The target is the bacterial S23 ribosomal protein. Its binding site is largely helical, with some adjoining loops, and mixes hydrophobic patches with charged side chains.

Target sequence: MFQRSTCKRFNAMATIERFEKLEVWKTARKLTNRVYKHTQQEPFAKDFGRRDQIQRASVSVMSNIAEGFESRTQSIFVDHLGRARGSAGEVRAQLYVASDQGYLSDAEFEATYDLADKASRQLFRLIQYLESKPNASRVREKPASGRKASSTKSTWTHRSDLLRPNVPTSNVPTFQR

Starting sequence of the 63-residue minibinder: MTFVDLVDRDENGLFAAYSIRLFMYLMFGDPDQSPSDFDHPLLRENPKVTEEQFIRVLEDHLQ

All structures and effects on binding described here come from computation, and none has been measured. Each mutant is made from and compared with the parent sequence, meaning the best design up to that point. Mutations are always in the binder.

What do M1Q and L6V do, given that the methionine rests on target F77, while the leucine touches target Q74 and hydrogen-bonds through its backbone to Y129 and K133?

They are predicted to destabilize the complex severely, leaving no reliable binding mode. Both reduce hydrophobic surface in the binder's opening loop, so either could be responsible.

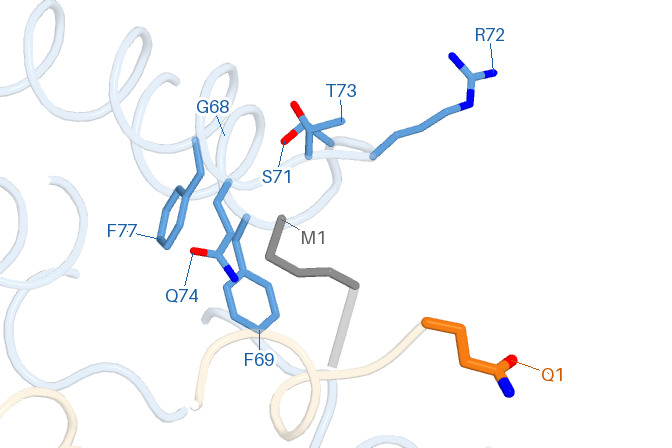
M1Q is overlaid on the parent pose near target F69, Q74 and F77, with the old side chain gray, the new one orange and target residues blue. These views use one predicted model apiece and draw its polar contacts as dashes; a bond that most other predictions lack is treated as absent in the text.

Binder F23, in helix 1, only grazes target Y129. How does F23W fare?

The predicted loss is large, and the binder cannot be placed with confidence. So slight a contact hardly explains this; perhaps the bigger ring disturbs the binder's own packing.

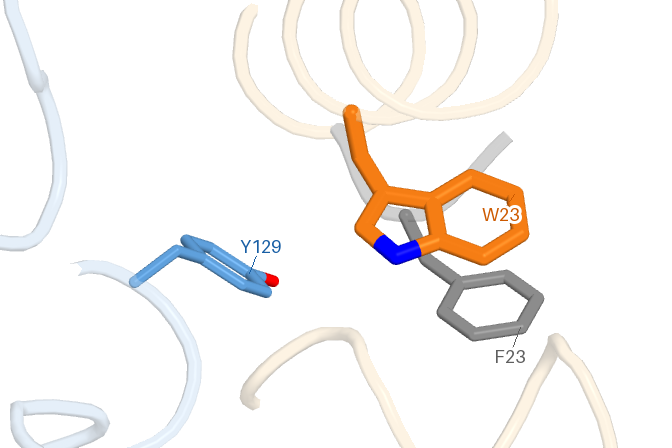
F23W is shown beside target Y129.

What follows when L6D replaces the loop leucine lying against target Q74, and I55N replaces a helix 3 residue that brushes target I16?

This mutant is predicted to bind far more weakly, with no dependable pose. Two hydrophobic side chains become polar, probably making them costly to bury, though their effects cannot be separated.

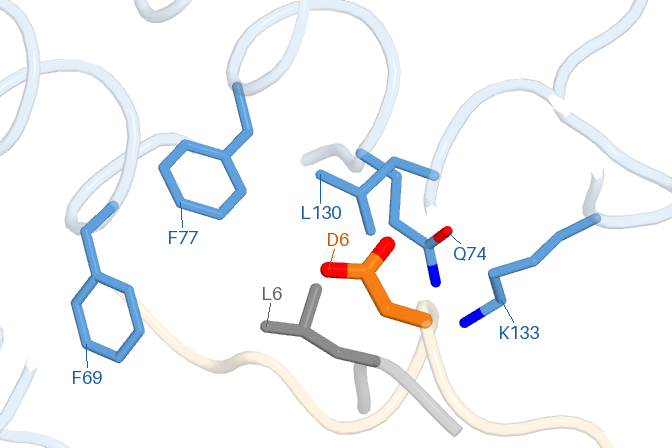
L6D is overlaid on the parent pose among target F69, Q74, F77, L130 and K133.

Binder L26 in helix 1 contacts target Y129 and L163, and binder L58 in helix 3 contacts target I16. What is the effect of L26E with L58Y?

The modelled interface deteriorates sharply, and no convincing arrangement emerges. A charge against nonpolar neighbors, a bulky ring beside target I16, or both may be the cause.

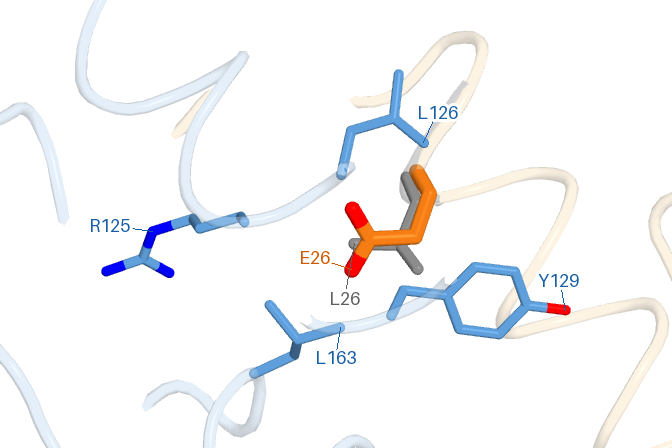
L26E is overlaid on the parent pose near target R125, L126, Y129 and L163.

In helix 1, binder L22 meets target Y129, S160 and L163, while binder M27 meets target L22 and L126 and shares a backbone hydrogen bond with E23. What about L22Y with M27R?

The pair brings a large predicted loss and no trustworthy pose. Arginine may be ill suited to a patch of leucines, and tyrosine may crowd its neighbors.

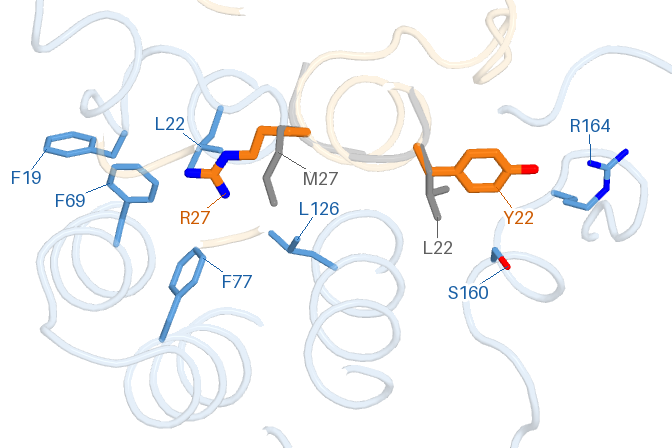
L22Y and M27R are overlaid on the parent pose near target L22, F69, L126 and S160.

What happens when L26A shortens the leucine against target Y129 and L163, and P31E replaces a loop proline resting on target K118?

The mutations are predicted to stabilize the complex, and both enter the parent sequence. The binder shifts: its A26 still touches target Y129, its E31 forms a salt bridge with target R121, and its Y25 and M27 gain contacts with target R125 and Y129, respectively. The smaller side chain may let helix 1 resettle while the glutamate complements a basic patch.

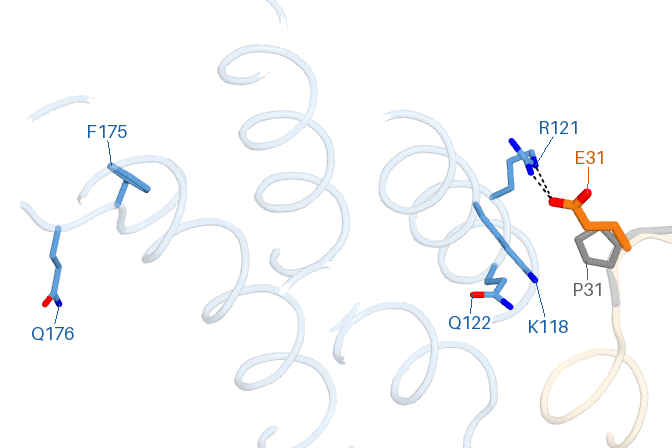
P31E is shown with target K118, R121 and Q122.

Binder R9 lies in a loop and makes no lasting contact with the target. Does R9Q matter?

Predicted binding is essentially unchanged, and the parent sequence stays. The glutamine also fails to engage the target, which probably explains the indifference.

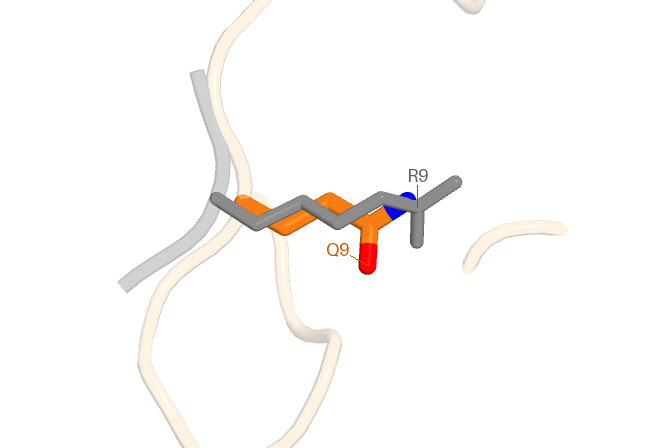
R9Q is shown with no target residue near enough to draw.

Binder L6 now touches target Q74 and F77, with backbone hydrogen bonds to Y129 and K133, and binder E31 pairs with target R121. How does L6V with E31H compare?

It is predicted to bind much more weakly. In a shifted pose, binder V6 keeps only the bond to target K133, binder H31 merely skims the basic patch, and binder M27 leaves target Y129. Lost packing and the lost salt bridge may both contribute.

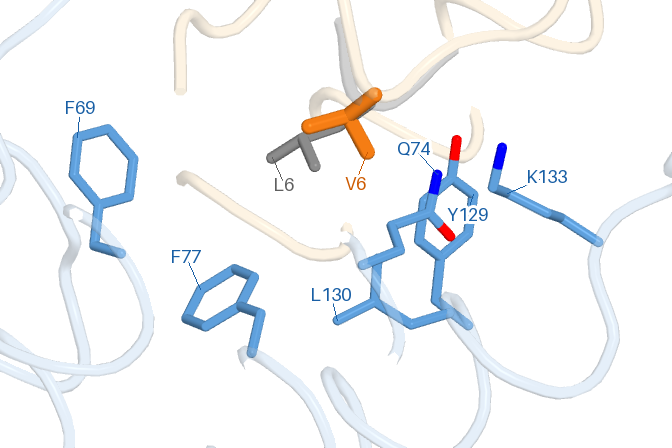
L6V is shown among target Q74, F77, Y129, L130 and K133.

What comes of T2R, at a loop position lying against target I16 and E17, together with R56Q, at a helix 3 position with no stable target contact?

The modelled interface improves, and both mutations are carried forward. Binder R2 keeps the same partners and Q56 stays unengaged, but binder M1 gains a backbone hydrogen bond with target F69. Arginine may suit the acidic target E17 and help seat the loop, although neither mutation is tested alone.

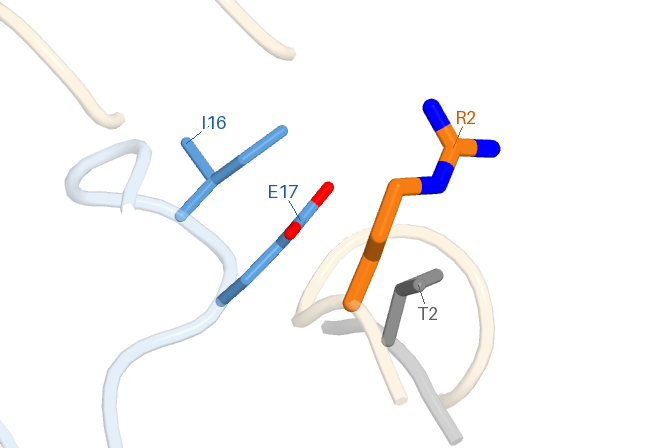
T2R is shown beside target I16 and E17.

Binder I55 now sits against target I16. What does I55P do in helix 3?

Predicted binding stays about level, so the mutation is not kept. Proline scarcely reaches target I16, and the pose shifts. Binder M1 trades target F69 for Q74, binder R2 leaves target I16, and binder F3 picks up target E17. These changes plausibly cancel.

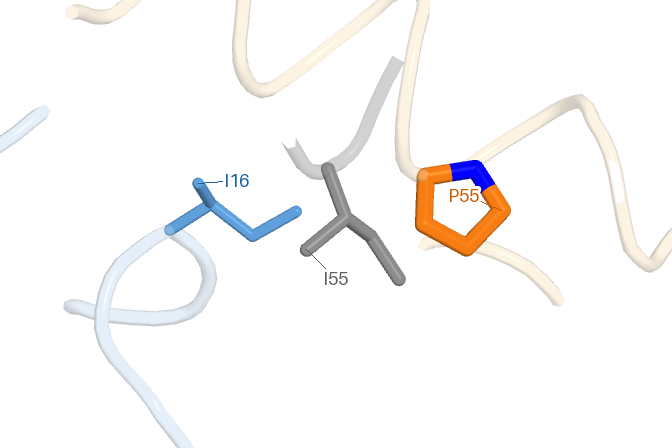
I55P is shown next to target I16.

Binder Y18 in helix 1 has no persistent target contact, while the backbone of binder G29, in a loop, hydrogen-bonds to target R125. What results from Y18D with G29H?

The pair is predicted to destabilize the complex. Histidine adds packing and a hydrogen bond with target R125, but binder Y25 loses its own bond to that arginine, and binder M27 and F28 lose target Y129 and K21, respectively. The loop may need glycine's flexibility, or aspartate may unsettle the helix.

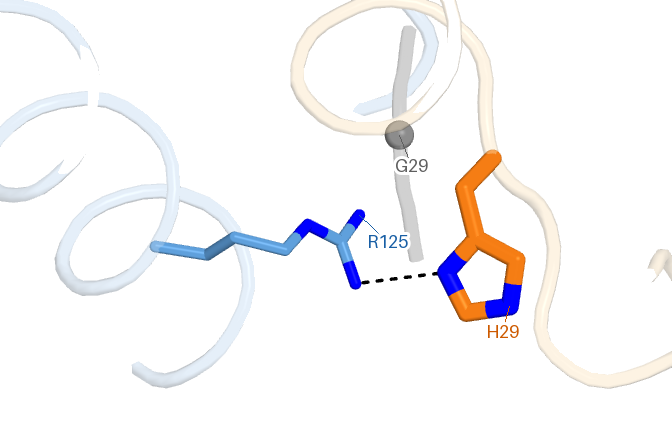
G29H is shown with target R125.

Binder M27 contacts target L22, L126 and Y129, besides its backbone bond to E23. What is the outcome of M27A?

The predicted gain is large, and this mutant becomes the parent sequence. Alanine retains only the backbone bond, yet binder L6 gains packing against target F77 and L130, and binder L22 against target Y129. This single mutation suggests that methionine's bulk keeps other parts of the binder from seating well.

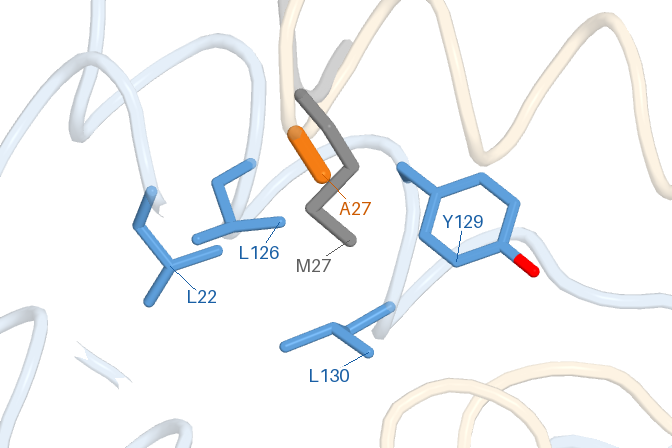
M27A is shown among target L22, L126, Y129 and L130.

How does the complex respond to V7M, at a loop position that lightly touches target Y129 and K133?

The mutant is predicted to bind more weakly. Methionine engages those residues no better, while binder M1 loses target F77, and binder L6 loses its packing on target Q74 and its bond to Y129. The branched valine may help hold the loop in shape.

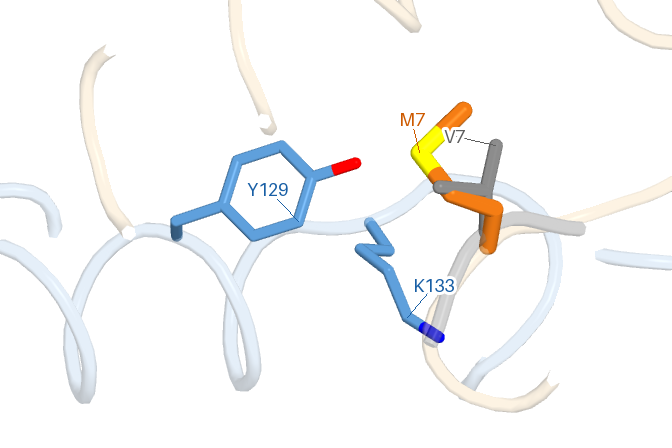
V7M is shown near target Y129 and K133.

Binder M1 lies against target F69 and F77 and shares a backbone hydrogen bond with F69. What does M1R bring?

It brings a predicted loss. Arginine still touches both rings and hydrogen-bonds to target F69, S71 and T73. However, although binder E59 and L62 gain contact with target I16, binder F3 loses its backbone bond there and I55 its packing, and binder L6 leaves target L130. The new bonds seem to come at the expense of the wider fit.

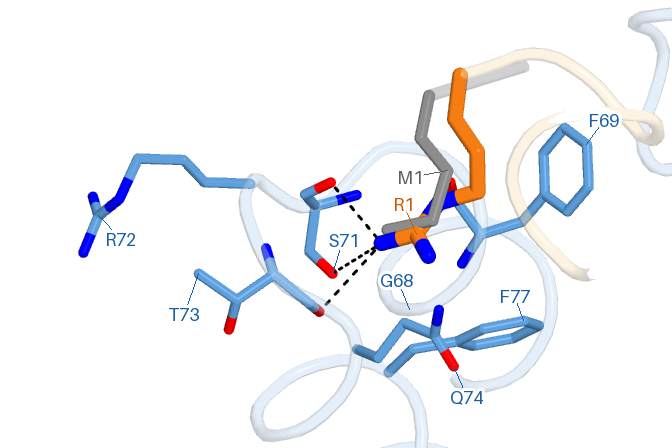
M1R is shown with target F69, S71, T73 and F77.

Binder L6 now nestles against target Q74, F77 and L130, and binder D30, in a loop, sits near the like-charged target E23. What is predicted for L6V with D30H?

The modelled interface deteriorates. Binder H30 rests on target E23, and binder D8 and A26 add packing on target K133 and R125, respectively, but V6 offers only backbone bonds to target Q74 and K133. Valine is probably too short for the hydrophobic patch, outweighing any relief of repulsion.

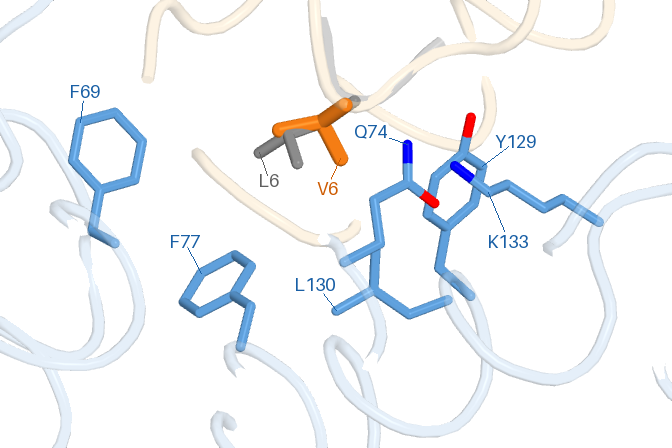
L6V is shown with target F69, Q74, F77, L130 and K133.

Binder S19 in helix 1 makes glancing contact with target Y129. Where does S19D leave the design?

Predicted binding is about the same, and the parent sequence stands. Aspartate hydrogen-bonds to target Y129 and touches it and P134, while binder M1 and A26 gain contacts with target T73 and R125, respectively. Binder L6 loses its bond to target Y129, which may offset these additions.

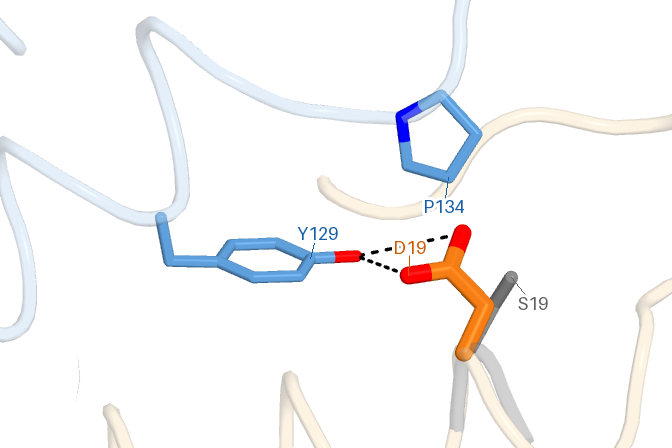
S19D is shown near target Y129 and P134, with the parent binder overlaid on the new pose.

The best design is the M27A mutant, which also carries T2R, L26A, P31E and R56Q and is predicted to bind far more tightly than the start.

Its sequence: MRFVDLVDRDENGLFAAYSIRLFMYAAFGDEDQSPSDFDHPLLRENPKVTEEQFIQVLEDHLQ

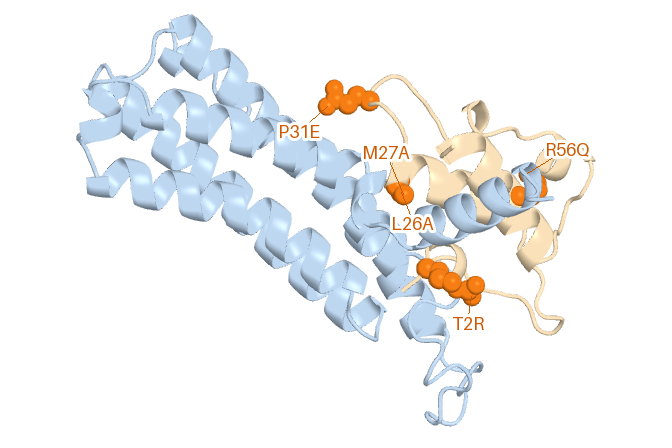
The final complex shows the target in pale blue and the binder in pale orange, with side chains that differ from the start as orange spheres.

Against this target, the predictions favor an opening loop with hydrophobic anchors: binder M1 on target F69 and F77, binder F3 among target I16, K21, L22 and F69, and binder L6 reaching target F77 and L130. In helix 1, they favor small residues at position 27 and, less certainly, 26, with binder L22 and F23 against target Y129. Binder L58 and L62 add nonpolar packing around target T15, I16 and K21.

The favored polar contacts are backbone hydrogen bonds to target I16, E23 and R125, together with complementary charges: binder E31 with target R121, binder D8 with target K133, and possibly binder R2 near target E17. The predictions argue against extra bulk at binder positions 7, 23 and 27, arginine at position 1 and, from paired mutations only, shorter or charged residues at position 6. New local contacts appear to help only when the rest of the interface stays seated.